Q: The target is the transcriptional activator FeaR from Klebsiella pneumoniae: MRPVLHQRDPAPSRREKQFQKIIALIDASIQSEHLRPEWLASETGMSVRSLYRLFADQGLVVAQYIKNRRLDLCAQALQNVHDDEKLAGIGYRWGFSDHSHFSTAFKQRFGVTPGEYRKRCR

The starting design is an antibody Fv: VH: QVQLVQSGAEVKKPGSSVKVSCKASGGTFRKYFYHWVRQAPGQGLEWMGIIALEVEYDYYNQRFKGRVTITADESTSTAYMELSSLRSEDTAVYYCARDNDDGGGNNGLYVWGQGTLVTVSS VL: DIVMTQTPLSLSVTPGQPASISCRSSQSLLDIDGDTLLHWYLQKPGQSPQLLIYEVSNRASGVPDRFSGSGSGTDFTLKISRVEAEDVGVYYCMQSLQTPSTFGQGTKLEIK

Modelled complex:
Amino acid sequence: MRPVLHQRDPAPSRREKQFQKIIALIDASIQSEHLRPEWLASETGMSVRSLYRLFADQGLVVAQYIKNRRLDLCAQALQNVHDDEKLAGIGYRWGFSDHSHFSTAFKQRFGVTPGEYRKRCR
Amino acid sequence: QVQLVQSGAEVKKPGSSVKVSCKASGGTFRKYFYHWVRQAPGQGLEWMGIIALEVEYDYYNQRFKGRVTITADESTSTAYMELSSLRSEDTAVYYCARDNDDGGGNNGLYVWGQGTLVTVSS
Amino acid sequence: DIVMTQTPLSLSVTPGQPASISCRSSQSLLDIDGDTLLHWYLQKPGQSPQLLIYEVSNRASGVPDRFSGSGSGTDFTLKISRVEAEDVGVYYCMQSLQTPSTFGQGTKLEIK
Repeated sequence: MRPVLHQRDPAPSRREKQFQKIIALIDASIQSEHLRPEWLASETGMSVRSLYRLFADQGLVVAQYIKNRRLDLCAQALQNVHDDEKLAGIGYRWGFSDHSHFSTAFKQRFGVTPGEYRKRCR
Repeated sequence: QVQLVQSGAEVKKPGSSVKVSCKASGGTFRKYFYHWVRQAPGQGLEWMGIIALEVEYDYYNQRFKGRVTITADESTSTAYMELSSLRSEDTAVYYCARDNDDGGGNNGLYVWGQGTLVTVSS
Repeated sequence: DIVMTQTPLSLSVTPGQPASISCRSSQSLLDIDGDTLLHWYLQKPGQSPQLLIYEVSNRASGVPDRFSGSGSGTDFTLKISRVEAEDVGVYYCMQSLQTPSTFGQGTKLEIK
């Protein structure tokens, strides 16, 4: 009986490595008000169209990805029972400039308002 | 076969607004990036901004200090550029242009509208 | 913003003679994918601009082969091997790597 050799997982493609570097840069910059698609493209040496294509290969839209990442971090902050920060402050901390926009986007993603979400976590 | 047909010439008073339309034919409207470029009499080309519906992206050149708004109506395949608080130096021909639809990072402006003369005078 | 500088700003050429237009960018136009996002346009008198060359050296559809582009990094050249009367107009280089996109000042080509 021949021994079964482990096949190595395929190495990430160059485009996949580029994508992961961009994801890391988004995470490192997520609180910055300057995190916009054109800034991100400039920092990574590509055009905005190339940036959107790279995300489209992953089934994503970069602007939507950034917004959803920020909303997930807001939700994590709302789960912290020791944090009495006002709802507007949490949105601002994670890059939303307008509480109404934050509340609407949060409800669209989580099905409830930020205030309701925090209440349920208690 | 692709065409961009713009609205007709306009004469405007200082302080008013103008909205120029750009109707596209050929291809899937939401897929392309639509640019606006203007040219003052005897002057060079000046890039004003971009809209890309499929990827939820727009950008307005900051030199216009918030006076530019670029929108699109997918149901009529029409892009719009609005310039507010008009001044005499805004007298120019305004062009819409479309990049190509390949995803390879090519951002050459392949298709141009015929241009719309906007004259700002008292 | 990336500044695009064209030289000369005006060029007068005897028909049948070559012409050369230079464009320099304030920073590299090389994309992470290895493409260089520099384009050339011709605006003939009374017309909209039309794309001549995209990504340094690729001729747009319908552009005669007497037009050629070359260069890399920050230094680019448009050449016309034999100027014809129909080539009269203003030539612009443009970068599409960074937002906002920017144009050179233009080079007016005339026949003498």

How does it sit on the target?

A: All structures and outcomes here are computational predictions, with no experimental check. Numbering runs sequentially along each chain, without an antibody scheme.

In CDR-H2, heavy-chain Tyr57 lies against target Pro37, Glu38, Val48 and Tyr52, flanked by heavy-chain Val55 and Tyr59. Heavy-chain Phe33 and Asp99 meet target Arg49. CDR-L1 reaches target Arg15, Gln18, Gly45, Met46 and Ser50, while CDR-L3 touches target Glu38, Ser42 and Met46.

Q: Besides that packing, heavy-chain Tyr57 hydrogen-bonds to target Glu38. Does predicted binding go down after Y57H?

A: Yes, it goes down, so the starting design remains the current lead. The variant has no reliable pose. The smaller, more polar histidine probably covers this patch less well.

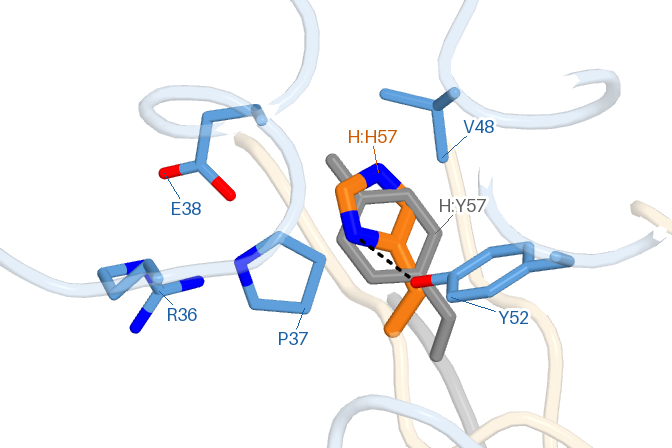
Heavy-chain Y57H is shown with the old side chain gray, the new one orange, and target Arg36, Pro37, Glu38, Val48 and Tyr52 blue. Each close-up shows one of several predicted models, with close polar atoms joined by dashes; the discussion ignores those that don't recur across predictions.

Q: Light-chain Ile32 touches target Gln18, Gly45 and Met46, with a backbone-to-backbone hydrogen bond to Gly45. Is modelled binding better after I32L, or not?

A: It is about unchanged, and the substitution is not kept. Leucine retains the backbone bond and the contacts with Gln18 and Met46, while light-chain Asp33 gains a salt bridge to target Arg53. The two hydrophobic isomers seem to do much the same job.

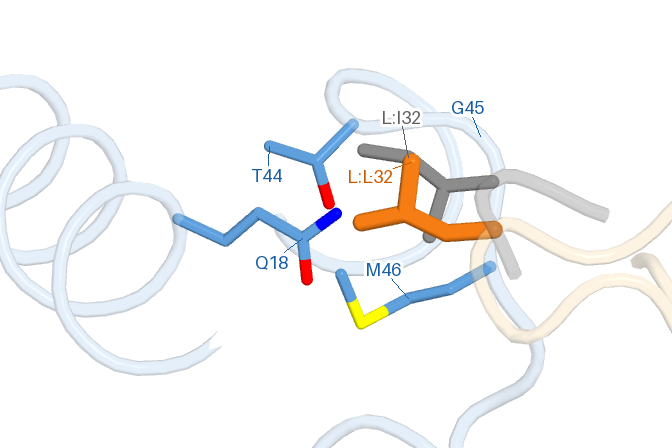
Light-chain I32L is shown beside target Gln18, Gly45 and Met46.

Q: Would heavy-chain Y57K, replacing the ring that rests on target Pro37, Glu38, Val48 and Tyr52, hurt the predicted grip?

A: Yes, it is expected to weaken binding greatly, and tyrosine stays. No dependable pose emerges. Lysine could in principle pair with Glu38, but a flexible, charged chain is probably a poor replacement for a broad ring on a partly nonpolar surface.

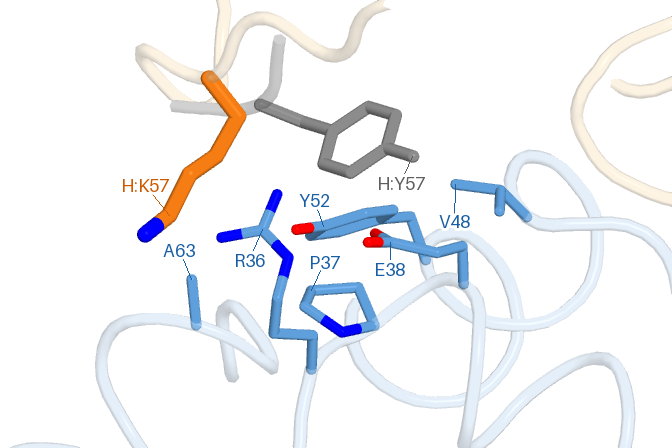
Heavy-chain Y57K is laid onto the earlier design's pose, near target Pro37, Glu38, Val48 and Tyr52.

Q: Heavy-chain Tyr59 leans on target Glu38. Is computed binding preserved, improved or reduced following Y59W?

A: It is reduced, so the current lead stands. Tryptophan still touches Glu38 and even adds a hydrogen bond to it, so the contacts do not explain the loss. The larger ring may simply be harder to accommodate.

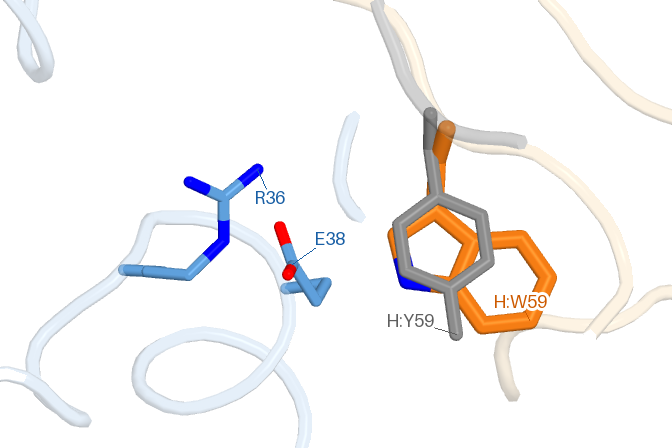
Heavy-chain Y59W is shown with target Arg36 and Glu38.

Q: Heavy-chain Asp58 grazes target Arg36, heavy-chain Asp99 forms a salt bridge with target Arg49, and light-chain Asp33 forms one with target Arg15. Is heavy-chain D58G/D99Y with light-chain D33N expected to bind more weakly than the current lead, or more strongly?

A: Far more weakly, by the prediction, and all three aspartates stay. The variant cannot be placed with confidence. Removing negative charges that face arginines is a plausible cause, though no single substitution can be blamed.

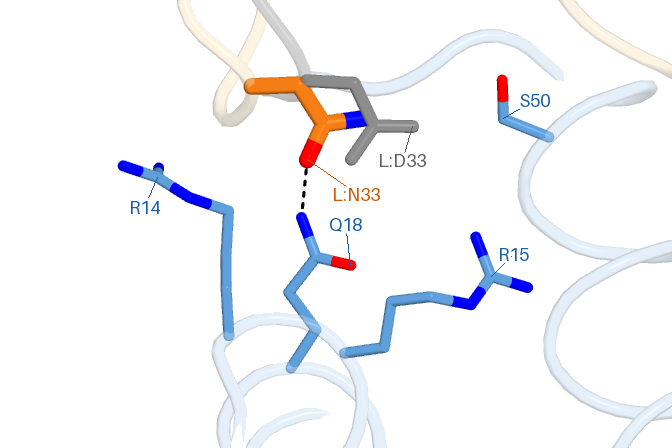
Light-chain D33N is shown near target Arg14, Arg15, Gln18 and Ser50.

Q: Heavy-chain Asp102 brushes target Arg53, light-chain Ile32 sits against target Gln18, Gly45 and Met46, and light-chain Thr99 touches target Glu38. After heavy-chain D102G with light-chain I32T/T99V, does predicted binding fall?

A: No, it rises, and this variant becomes the current lead. Heavy-chain Gly102 makes no steady target contact, and light-chain Val99 still touches Glu38. Light-chain Thr32 keeps Met46 and has a backbone hydrogen bond to target Arg14 in place of the one to Gly45. Next door, light-chain Asp31 gains hydrogen bonds to the side chain and backbone of target Ser47. CDR-L1 may be seated better, but the credit cannot be divided among the substitutions.

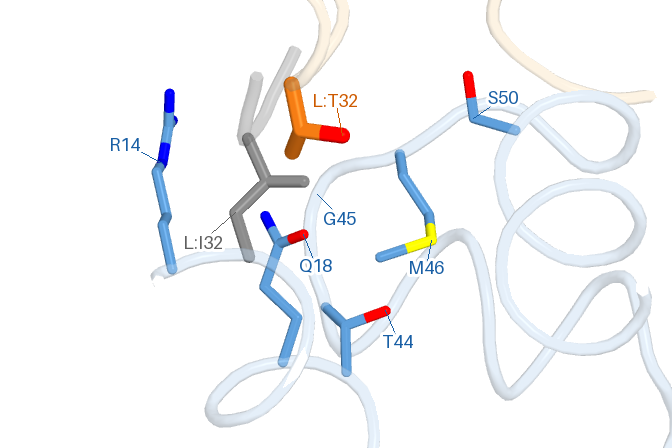
Light-chain I32T is shown among target Arg14, Gln18, Gly45 and Met46.

Q: Heavy-chain Tyr57 still covers its patch and hydrogen-bonds to target Glu38. Is modelled binding better after Y57F, or not?

A: It is worse, and tyrosine is retained. Phenylalanine keeps the packing against target Pro37, Glu38, Val48 and Tyr52 but loses the hydrogen bond. Since the two side chains differ only by a hydroxyl, that group appears to matter along with the ring.

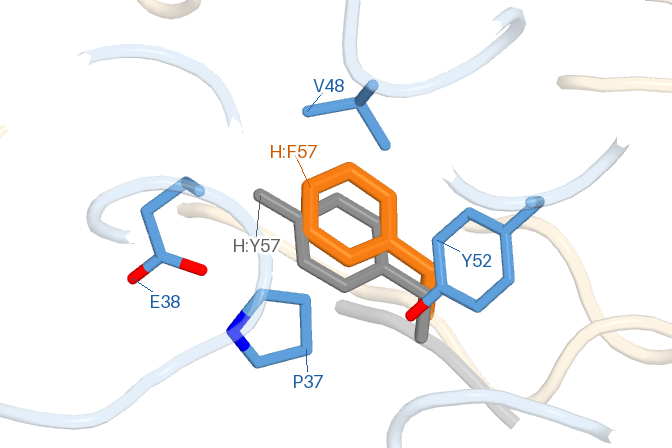
Heavy-chain Y57F is shown against target Pro37, Glu38, Val48 and Tyr52.

Q: Light-chain Thr32 contacts target Met46 and has that backbone bond to target Arg14. Would T32S hurt the predicted grip?

A: No, binding is expected to hold steady, and the current lead keeps threonine. Serine makes the same contacts, suggesting that threonine's methyl group contributes little.

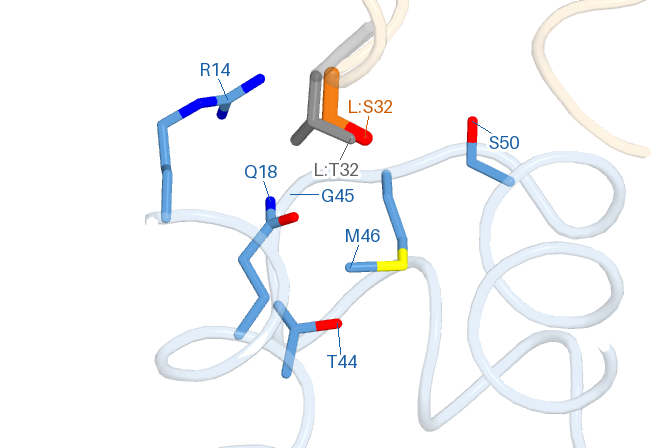
Light-chain T32S is shown with target Arg14, Gln18 and Met46.

Q: In the current lead, light-chain Leu97 rests against target Ser47. Is computed binding preserved, improved or reduced following L97F?

A: It is improved, and L97F is carried forward. Phenylalanine spans both target Met46 and Ser47. Its flat ring probably covers this stretch more fully, and aromatic rings generally sit well against methionine.

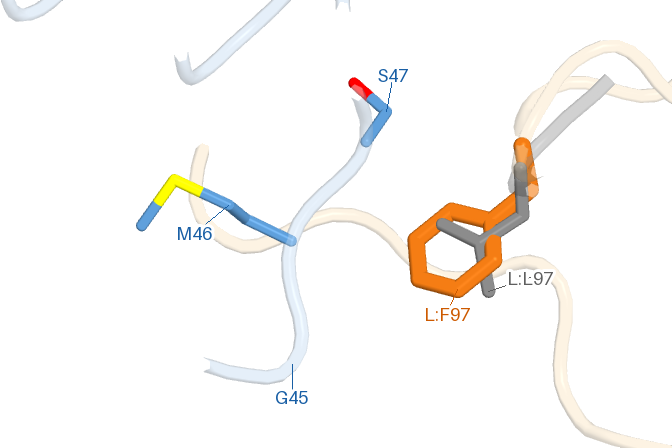
Light-chain L97F is shown beside target Gly45, Met46 and Ser47.

Q: Heavy-chain Tyr57 and Tyr59 both meet target Glu38, and light-chain Leu37 only skims target Ser47 and Arg49. Is heavy-chain Y57K/Y59H with light-chain L37T expected to bind more weakly or more strongly?

A: Much more weakly, the prediction says, so the variant is dropped. There is no trustworthy pose to inspect. Y57K was very damaging alone and could account for this, leaving the effects of the other two unknown.

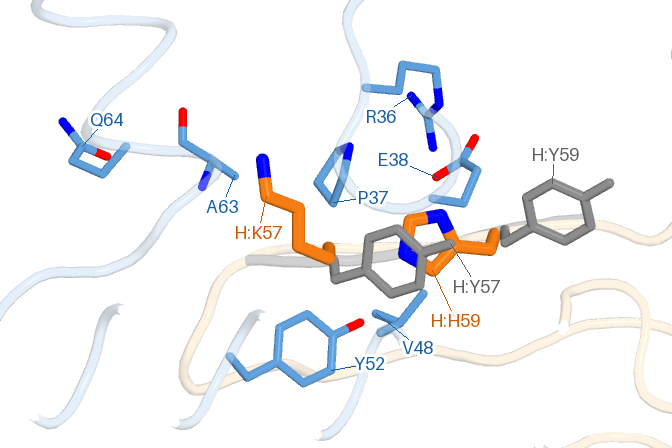
Heavy-chain Y57K/Y59H is laid onto the earlier design's pose, near target Arg36, Pro37, Glu38 and Tyr52.

Q: Light-chain Thr32 now touches just target Met46. Does predicted binding go down after T32H?

A: Yes, it goes down, and threonine stays. Histidine keeps Met46 and adds target Gln18, so no lost contact accounts for the result. Isoleucine and leucine reached Gln18 too, so the trouble may be the rigid, polar ring.

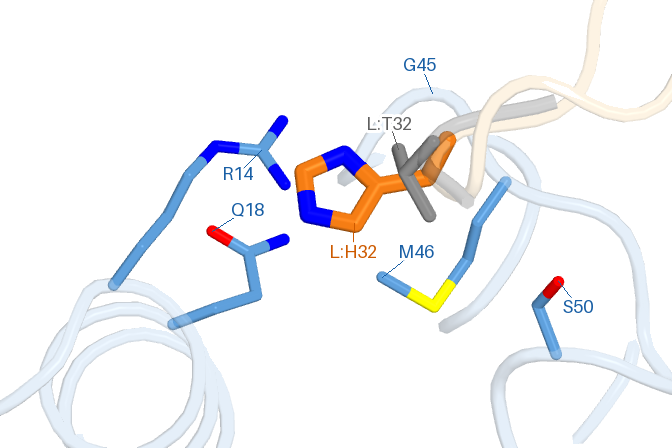
Light-chain T32H is shown near target Arg14, Gln18 and Met46.

Q: Heavy-chain Val55 touches only target Tyr52. Is modelled binding better after V55W, or not?

A: Better, yes, and this variant becomes the current lead. Tryptophan lies against target Val48, Arg49 and Tyr52, and a backbone hydrogen bond links it to Tyr52. The large indole likely covers helix surface that valine is too short to reach.

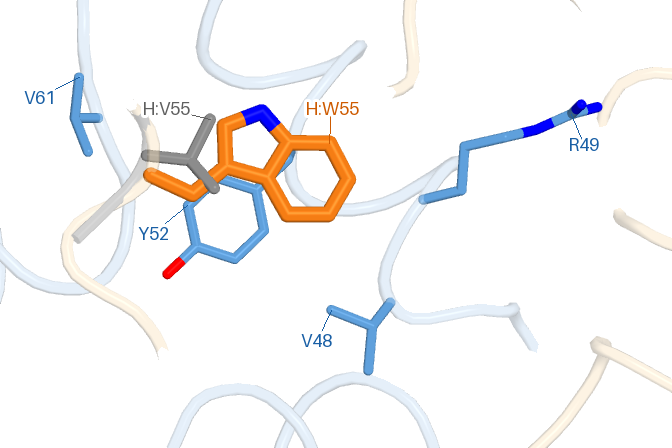
Heavy-chain V55W is shown with target Val48, Arg49, Tyr52 and Val61.

Q: Heavy-chain Asp58 now has a backbone hydrogen bond to target Arg36. Light-chain Leu37 lightly contacts target Ser47 and Arg49, and light-chain Phe97 covers target Met46 and Ser47. Would heavy-chain D58P with light-chain L37A/F97H hurt the predicted grip?

A: Yes, it is expected to weaken binding sharply, and none of these is kept. The pose is too uncertain to give contacts. Proline restricts the backbone, alanine removes bulk and histidine makes the ring more polar, so any of them could contribute.

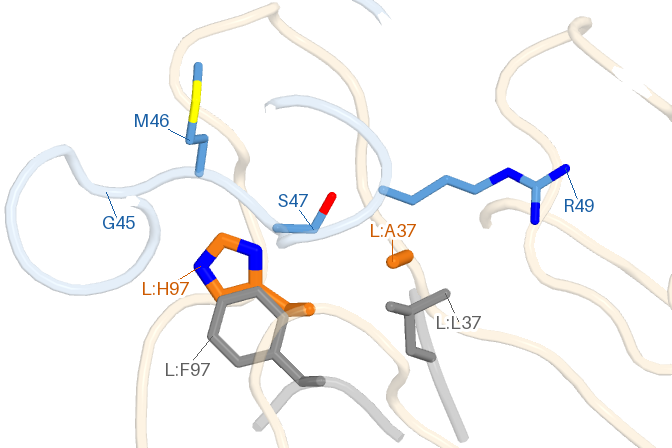
Light-chain L37A/F97H is shown beside target Met46, Ser47 and Arg49.

Q: Heavy-chain Glu56 hydrogen-bonds to target Gln64 and forms a salt bridge with target Lys67. Is computed binding preserved, improved or reduced following E56D?

A: It is roughly preserved, and the current lead keeps glutamate. The shorter aspartate holds the salt bridge and touches Gln64 without the hydrogen bond. The charge may therefore matter more than the reach.

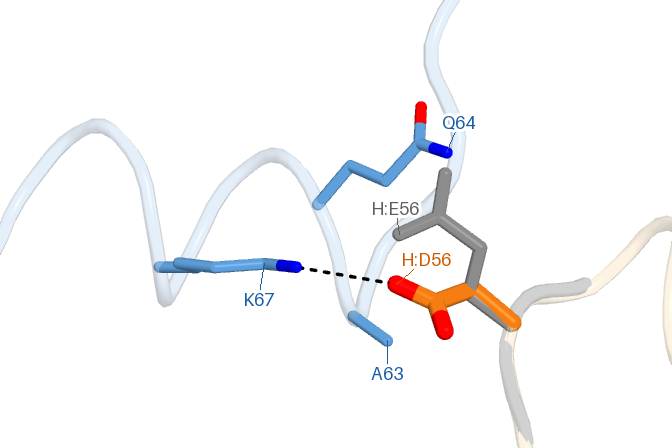
Heavy-chain E56D is shown with target Ala63, Gln64 and Lys67.

Q: Heavy-chain Tyr59 still rests on target Glu38. Is Y59R expected to bind more weakly than the current lead, or more strongly?

A: Far more weakly in the prediction, so tyrosine stays. Arginine touches Glu38 and forms a salt bridge with it, but also brings positive charge close to target Arg36. Heavy-chain Trp55 loses target Val48, heavy-chain Glu56 loses its hydrogen bond to target Gln64, and heavy-chain Tyr57 loses target Pro37. Repulsion may shift the whole loop, outweighing the new ion pair.

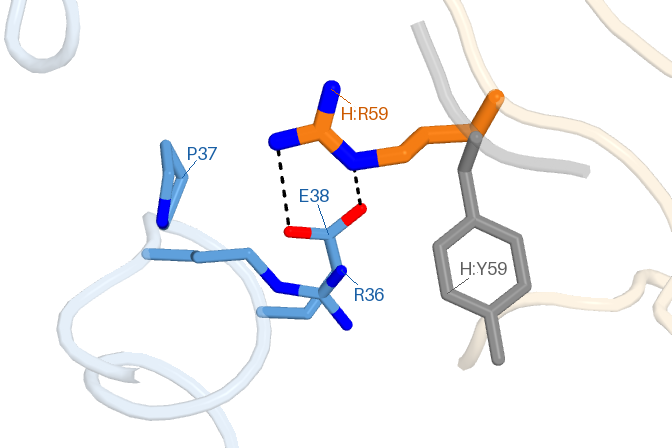
Heavy-chain Y59R is shown near target Arg36, Pro37 and Glu38.

Q: Which design comes out best overall?

A: The one carrying heavy-chain V55W/D102G and light-chain I32T/L97F/T99V. It is predicted to bind far better than the start, with a confidently modelled interface. Its sequence is: VH: QVQLVQSGAEVKKPGSSVKVSCKASGGTFRKYFYHWVRQAPGQGLEWMGIIALEWEYDYYNQRFKGRVTITADESTSTAYMELSSLRSEDTAVYYCARDNDGGGGNNGLYVWGQGTLVTVSS VL: DIVMTQTPLSLSVTPGQPASISCRSSQSLLDTDGDTLLHWYLQKPGQSPQLLIYEVSNRASGVPDRFSGSGSGTDFTLKISRVEAEDVGVYYCMQSFQVPSTFGQGTKLEIK

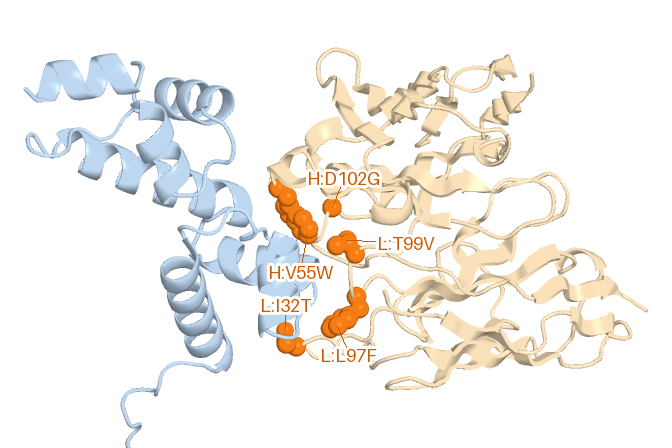
The whole final complex is shown with the target pale blue, the binder pale orange and the side chains that differ from the start as orange spheres.

Q: What does this target want from a binder?

A: The predictions favor aromatic side chains at the core: heavy-chain Trp55 over target Val48, Arg49 and Tyr52, heavy-chain Tyr57 with its hydroxyl bonded to target Glu38, heavy-chain Tyr59 beside it, and light-chain Phe97 on target Met46 and Ser47.

Around that core, they favor acidic partners for the target's basic and polar residues. In the final model, light-chain Asp33, Asp35 and Glu55 pair with target Arg49, and light-chain Asp33 also reaches target Arg53, as does the CDR-H3 backbone. Light-chain Asp31 bonds to target Ser47 and Ser50, and either acid at heavy-chain position 56 serves target Lys67. Threonine and serine fare alike at light-chain position 32.

The predictions disfavor histidine at that light-chain position, replacing heavy-chain Tyr57 even with phenylalanine, and removing several arginine-facing aspartates together. They also disfavor tryptophan at heavy-chain position 59, and especially arginine there, next to target Arg36.